User: How can a nanobody cover a site where greasy side chains lie among charges, across both strands and helices? The target is a bacterial DUF4325 domain-containing protein.

Target sequence: MNKKPEIIINIYDYAGSFAENKDVARTIREKYLFPALKEGKHVILDYSKVDSTTQSFTHALISSAIKNFKEDFFNIVSFKSCTETVRDIIGIVTEYMQKHI

Starting nanobody: EVQLVESGGGLVEAGGSLRLSCVASGLTFSTYTMAWFRQVPGQEREFVSHINRDGTFPYYADSVKGRFTISRDNAKNAMYLQMNELKPDDTAVYYCAAGRGLRPMTDTPRSFDFWGQGTQVTVSS

Folding the sequences together gives this model.
């Protein structure tokens, strides 16, 4: 058995085109990301229509999941439709977390 | 030296099928996310599909979903792309790509460190 169910989390639907609000990030994490990962699902974080984000939003969204799932996080979460700016921010946060785990 | 070698391309009629293979050497294959991209001359490389390290999370571009199936066999250091219901629009050079498994899985070429030389797929009507 090599395939698991997946879910898509549309970031724009919660955070809008500038994903910066840490409380919104925490809500996405607690209501959608963590439950899906704990159920053994694969997660697609879809950044369609998101023009930009911040390190604080991204940290609030994914850093605790990286801490809990460690290197497996990078095996079960995918990032879709990122702008260059969004991808660069995600890269900064994930690089930082890899140095501290 | 890391090498990714694609094979299985060719000429096929619309509606037909092809199976691409990518064999890797010079790396610990099971620690890499693998992907297929394709390119038409004069255009940027287009994402086709990627698959996580243990093969449990295949992901597809909307344009190929339901027609293409990505898989990997870590014992053979190989990744595959089964392409069914081929259309003339699928004509391109197909590239195998590998990215370290501790990086975010994305659908952009910049996220991948190693690339094959490509295999031509031509779909005629």
């Amino acid at each position: 058995m090599n395939k698991k169910p997946e879910i898509i989390i549309n970031i724009y639907d919660y955070a809008g085109s500038f994903a910066e609000n840490k409380d919104v990030a925490r809500t996405i994490r607690e209501k959608y990301l963590f439950p899906a990962l704990k159920e053994g699902k694969h997660v697609i974080l879809d950044y369609s229509k998101v023009d930009s984000t911040t390190q604080s939003f991204t940290h609030a969204l994914i850093s605790s999941a990286i801490k809990n799932f460690k290197e497996d996080f990078f095996n079960i979460v995918s990032f879709k439709s990122c702008t260059e700016t969004v991808r660069d921010i995600i890269g900064i946060v994930t690089e930082y977390m890899q140095k501290h785990i | 030296e890391v090498q990714l070698v694609e094979s299985g391309g060719g000429l096929v009629e619309a509606g037909g099928s092809l199976r691409l293979s990518c064999v890797a050497s010079g790396l610990t294959f099971s620690t890499y996310t693998m992907a297929w991209f394709r390119q038409v001359p004069g255009q940027e490389r287009e994402f086709v599909s990627h698959i996580n390290r243990d093969g449990t999370f295949p992901y597809y571009a909307d344009s190929v979903k339901g027609r293409f199936t990505i898989s990997r066999d870590n014992a053979k250091n190989a990744m595959y792309l089964q392409m069914n219901e081929l259309k003339p629009d699928d004509t391109a050079v197909y590239y195998c790509a590998a990215g370290r498994g501790l990086r975010p899985m994305t659908d952009t070429p910049r996220s991948f460190d190693f690339w094959g030389q490509g295999t031509q797929v031509t779909v005629s009507s």

Model: It must bury the greasy patches without stranding polar groups. All structures and binding effects here are computed, not measured. Numbering runs sequentially along each chain, not by an antibody scheme. Edited residues are the binder's, and their contact partners are the target's.

User: The first trial pairs p.Asp107His with p.Arg110Lys in CDR3. Asp107 grazes Phe79, Lys80 and Ser81; Arg110 rests on Arg87 and salt-bridges Glu84.

Model: The modelled interface deteriorates sharply, leaving no reliable pose. Losing an acid near target Lys80 may matter, but the edits cannot be separated.

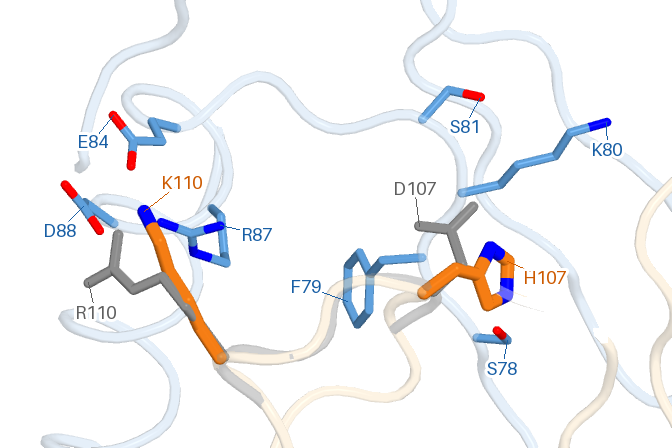
Edits p.Asp107His and p.Arg110Lys overlaid on the earlier pose near Lys80 and Glu84, with old side chains gray, new ones orange and target residues blue. The close-ups each come from a single predicted structure, whose polar contacts are dashed; the text counts only contacts that most of the models share.

User: What about p.Phe57Tyr with p.Tyr59Arg in CDR2? Phe57 nestles against Glu6, His42, Ile44, Ile76, Val77 and Ser78; Tyr59 against Ile44 and Lys80.

Model: This is expected to be a much weaker binder, with uncertain placement. A hydroxyl may suit the greasy patch poorly, and arginine could repel target Lys80.

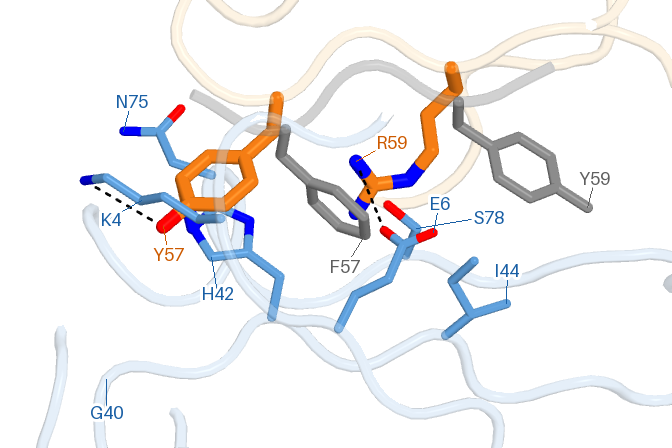
Edits p.Phe57Tyr and p.Tyr59Arg near target His42 and Ile44.

User: And p.Thr56Ser with p.Pro104His? Thr56 touches Asn2 and hydrogen-bonds through its backbone to Lys4 and His42; Pro104 sits against Phe79, Ile90 and Thr94.

Model: The pair is predicted to diminish binding greatly, and no dependable pose emerges. Histidine may be too large and polar for proline's niche.

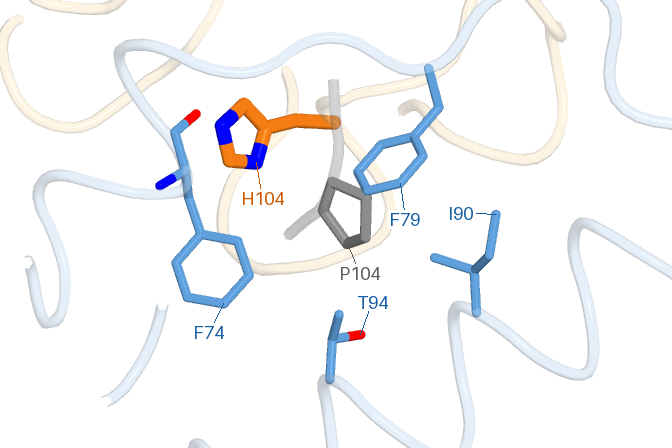
Edit p.Pro104His overlaid on the earlier pose near target Phe79 and Ile90.

User: Suppose p.Asp54Arg accompanies p.Phe57Asn. Asp54 only brushes Asn75, while Phe57 covers the Ile44 patch.

Model: The modelled interface deteriorates badly and its geometry becomes uncertain. Asparagine probably cannot replace the ring's packing, though the charge reversal could also contribute.

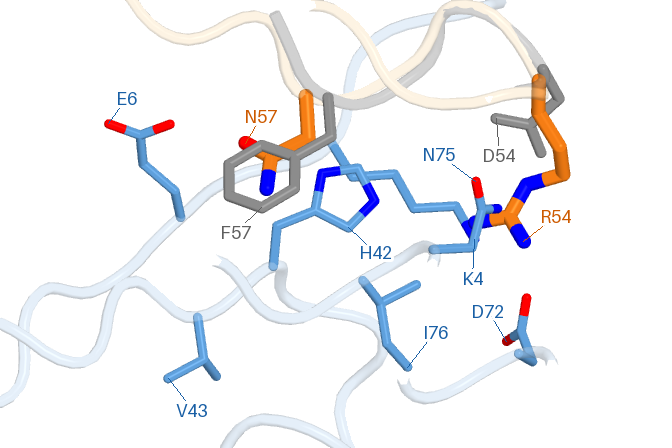
Edits p.Asp54Arg and p.Phe57Asn overlaid on the earlier pose near target His42 and Asn75.

User: Consider p.Arg53Lys, p.Gly55Arg, p.Gly101Arg and p.Arg110Leu. Arg53 hydrogen-bonds to Asn75 and the Glu71 backbone, the glycines skim Asn2 and Phe74 respectively, and Arg110 pairs with Glu84.

Model: A far weaker binder is expected, without a trustworthy pose. Replacing glycines may strain the loops, among several possible causes.

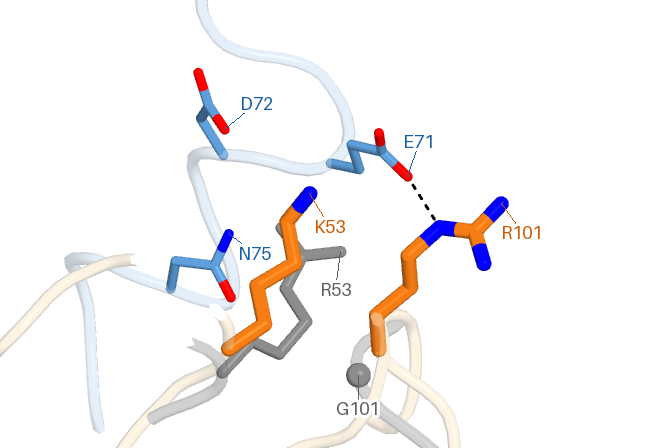
Edits p.Arg53Lys and p.Gly101Arg near target Glu71 and Asn75.

User: How about p.Asp54His, p.Phe57Tyr, p.Tyr59Glu and p.Ser111Ala? The aromatics share Ile44; Asp54 and Ser111 lightly touch Asn75 and Arg87, respectively.

Model: These are predicted to diminish binding severely, with no settled placement. Both aromatic positions again become more polar, plausibly spoiling their packing.

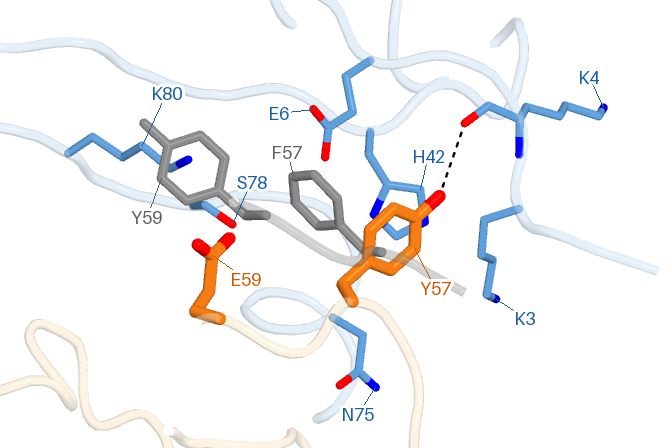
Edits p.Phe57Tyr and p.Tyr59Glu near target His42 and Lys80.

User: Take p.Leu102Pro, p.Arg103Lys, p.Pro104Leu and p.Arg110Tyr. Leu102 contacts Glu71 and, through its backbone, Gln98. Arg103 grazes Phe74 and Gln98, Pro104 meets Phe79, and Arg110 bridges to Glu84.

Model: The modelled interface deteriorates drastically, and the pose is unresolved. Moving a proline could reshape CDR3.

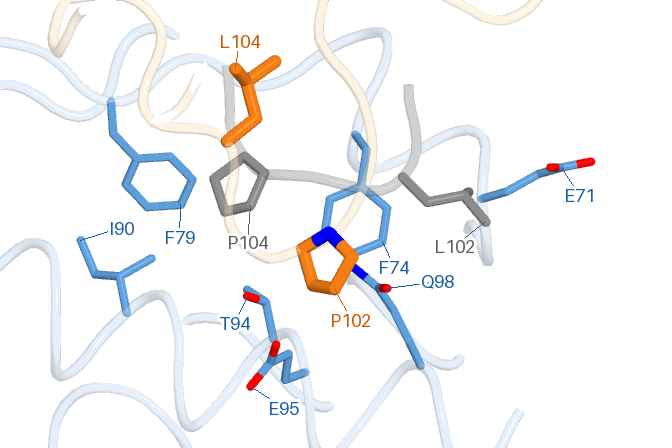
Edits p.Leu102Pro and p.Pro104Leu overlaid on the earlier pose near target Phe79 and Gln98.

User: What if p.Thr56Ser joins p.Phe57Leu? Both original residues contact His42.

Model: Expect a much weaker binder, with no credible pose. Greasiness alone may not substitute for a flat ring, although the serine remains a suspect too.

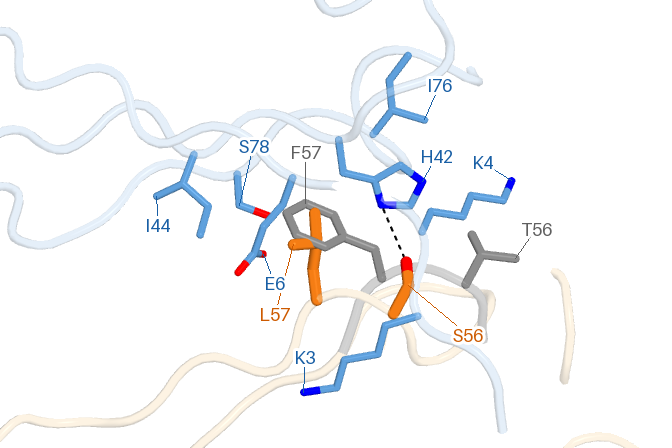
Edits p.Thr56Ser and p.Phe57Leu near target His42 and Ile44.

User: And p.Arg53Gln with p.Arg110Val? These arginines reach Glu71 and Glu84, respectively.

Model: They are predicted to diminish binding steeply, leaving placement uncertain. Removing positive charge near target acids is a possible cause.

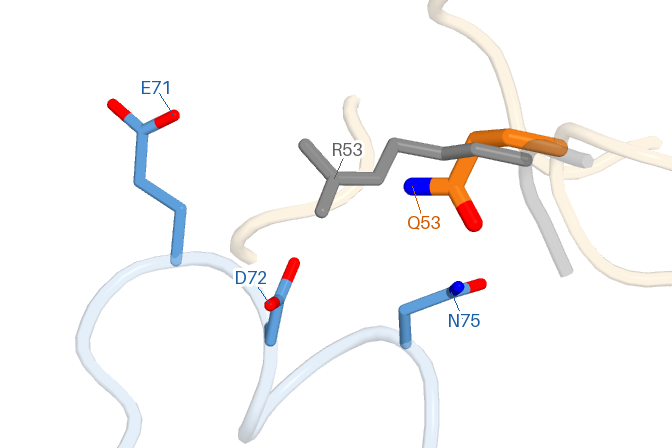
Edit p.Arg53Gln near target Glu71, Asp72 and Asn75.

User: Now p.Gly55Arg, p.Arg103Glu, p.Pro104Val and p.Thr106Gly. Pro104 lies against Phe79; the others make glancing contact, Gly55 with Asn2, Arg103 with Phe74 and Gln98, and Thr106 with Phe79.

Model: The modelled interface deteriorates greatly, with no convincing pose. Losing proline and adding glycine might loosen CDR3.

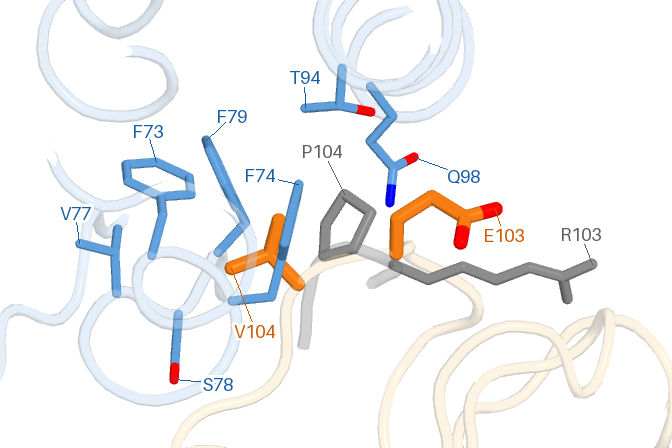
Edits p.Arg103Glu and p.Pro104Val near target Phe74 and Phe79.

User: What of p.Pro58Gly with p.Arg110Gln? Pro58 leans on Lys3, and Arg110 salt-bridges Glu84 beside Arg87.

Model: The modelled interface is about as good as before, so the starting design remains the current lead. Gly58 grazes Glu6, and Gln110 keeps only the Arg87 packing. Binder Asn52 trades a hydrogen bond to Asn75 for one to His42, and binder Phe57 loses Ile76 and Val77. The salt bridge seems dispensable, perhaps because repulsion from target Arg87 disappears with it.

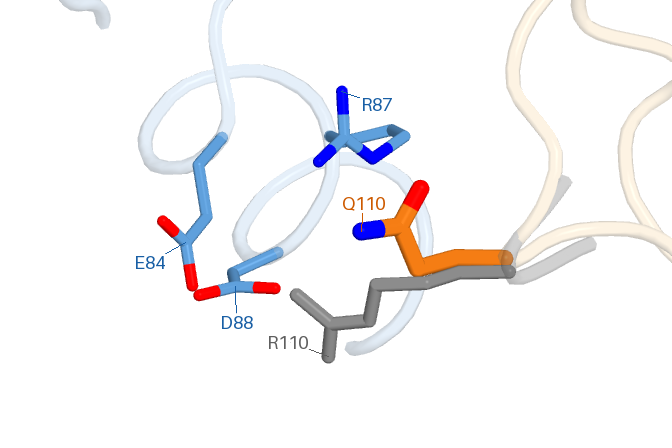
Edit p.Arg110Gln near target Glu84 and Arg87.

User: How do p.Asp54Ser and p.Leu102Arg fare? Asp54 skims Asn75; Leu102 contacts Glu71 and Gln98.

Model: This variant is expected to be a far weaker binder and lacks a reliable pose. The original contacts offer no clear explanation.

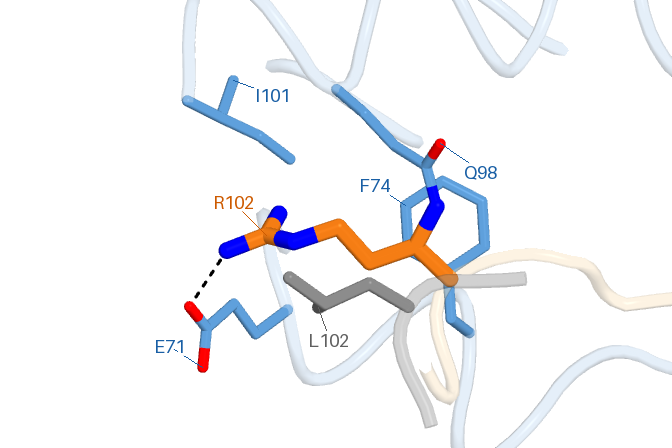
Edit p.Leu102Arg near target Glu71 and Gln98.

User: And p.Asp107Tyr with p.Thr108Ala? Asp107 brushes Phe79, Lys80 and Ser81, and Thr108 brushes Arg87.

Model: The modelled interface deteriorates sharply, with placement again in doubt. As with histidine, a ring replaces the acid near target Lys80, which may be unfavorable.

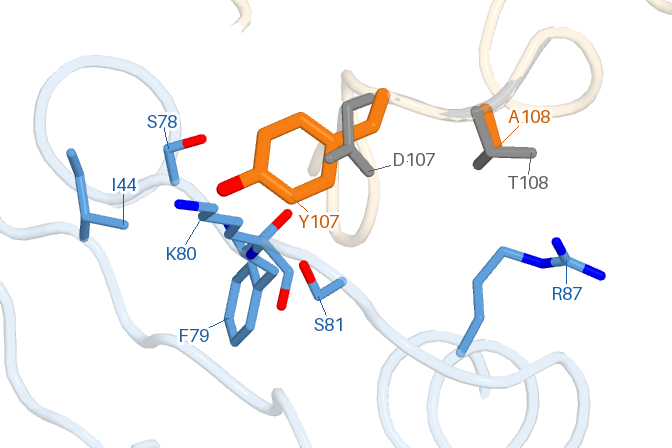
Edits p.Asp107Tyr and p.Thr108Ala overlaid on the earlier pose near target Lys80 and Arg87.

User: Consider p.Thr33Ala, p.Gly99Leu, p.Leu102Arg and p.Met105Leu. Thr33, in CDR1, and Gly99 have no lasting contacts. Leu102 meets Glu71 and Gln98; Met105 touches Asn75 and Ser78, with backbone hydrogen bonds to Ser78 and Phe79.

Model: Together they are predicted to boost binding greatly, and all carry forward into the current lead. Arg102 keeps leucine's contacts and adds a salt bridge to Glu71. Leu105 retains the Ser78 packing and Phe79 backbone bond. Binder His50 loses its bond to Ser78, and binder Phe57 loses Val77 and Ser78. Ala33 and Leu99 still have no steady partner but might shape the loops.

The new bridge may help, yet the same arginine fared poorly alongside p.Asp54Ser. Either that serine was costly or arginine needs these companions.

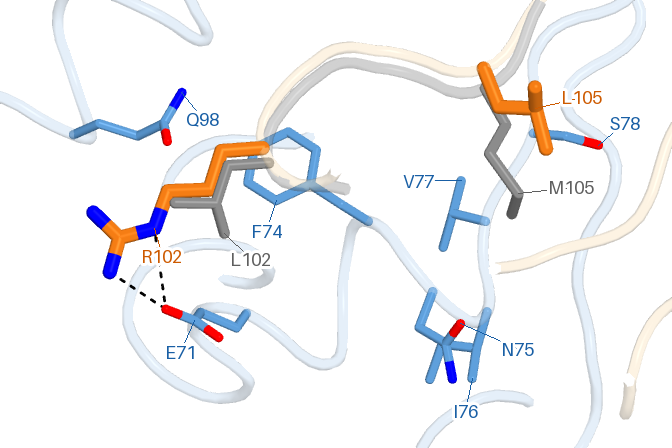
Edits p.Leu102Arg and p.Met105Leu near target Glu71, Ser78 and Gln98.

User: On that design, what about p.Tyr59Trp with p.Thr108Ser? Tyr59 rests on Ile44, while Thr108 grazes Cys82 and Arg87.

Model: The modelled interface improves, making this the current lead. Trp59 spans Glu6, Ile8 and Ile44, Ser108 just reaches Arg87, and binder Thr106 now packs against Phe79. A less polar ring may suit the strand surface, though serine's share is unknown.

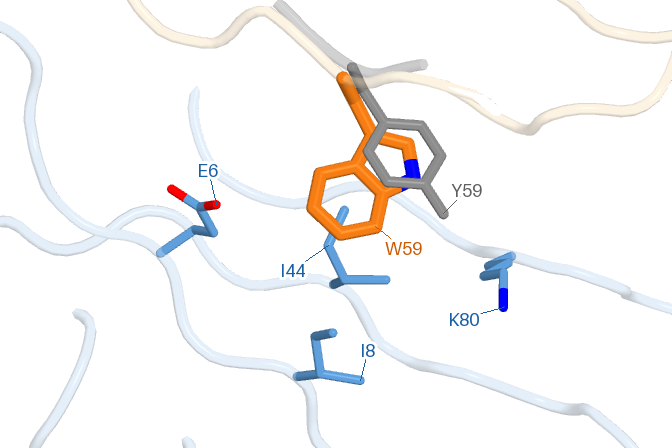
Edit p.Tyr59Trp near target Glu6, Ile8 and Ile44.

User: And p.Trp59Phe with p.Asp107Glu? Trp59 covers Glu6, Ile8 and Ile44; Asp107 now lies against Lys80 and hydrogen-bonds to the Ser81 backbone.

Model: This is expected to be a stronger binder, and both edits are kept. Phe59 contacts Ile44 and Lys80, and Glu107 preserves aspartate's contacts. Binder Arg53 and Arg103 gain salt bridges to Glu71 and Glu95, respectively. Binder Phe57 regains Val77, while binder Thr106 loses its Phe79 packing. Ring size alone evidently isn't decisive; the pair may let both loops settle better.

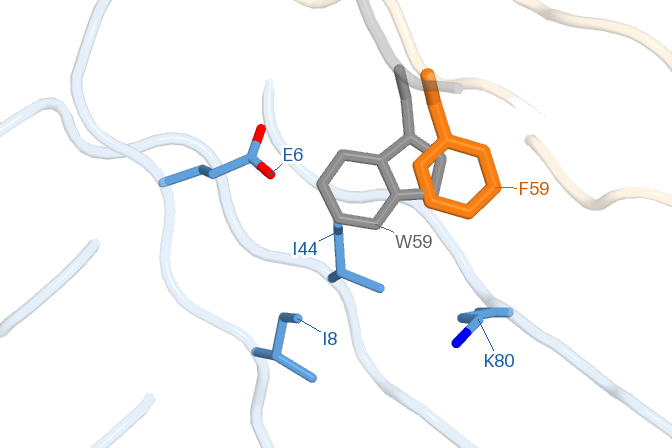
Edit p.Trp59Phe near target Ile44 and Lys80.

User: Which design is best overall?

Model: That last one has a confidently modelled interface and is expected to be a much stronger binder than the starting design.

Final sequence: EVQLVESGGGLVEAGGSLRLSCVASGLTFSTYAMAWFRQVPGQEREFVSHINRDGTFPFYADSVKGRFTISRDNAKNAMYLQMNELKPDDTAVYYCAALRGRRPLTESPRSFDFWGQGTQVTVSS

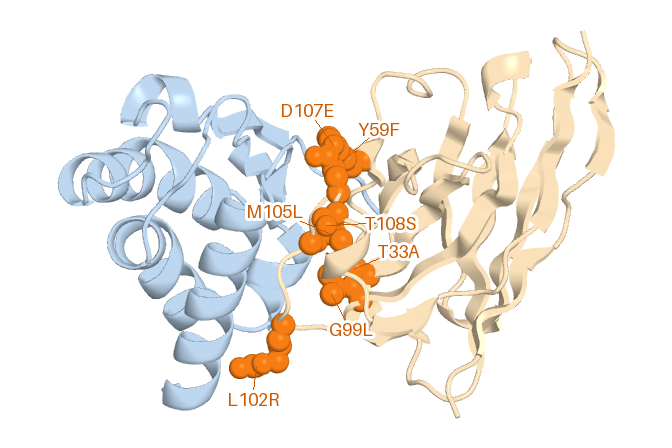
The final complex, with the target pale blue, the binder pale orange and side chains differing from the start as orange spheres.

User: So what does this target want?

Model: The predictions favor phenylalanine at binder position 57 and a nonpolar aromatic at 59, covering target Ile44 and its neighbors. They favor binder Pro104 against target Phe79, Ile90 and Thr94, with binder Leu105 pairing backbones with target Phe79.

Around that core, they favor binder arginines at 53, 102 and 103 facing target Glu71, Asp72 and Glu95, an acid at 107 near target Lys80, and binder Asn52 and Asp54 hydrogen-bonding to target Asn75. Binder position 110 appears to tolerate glutamine.

They disfavor variants that replace binder Asp54, Phe57 or Pro104, charge position 59, or put a ring at 107. Since every trial combines edits, these remain inferences about individual positions.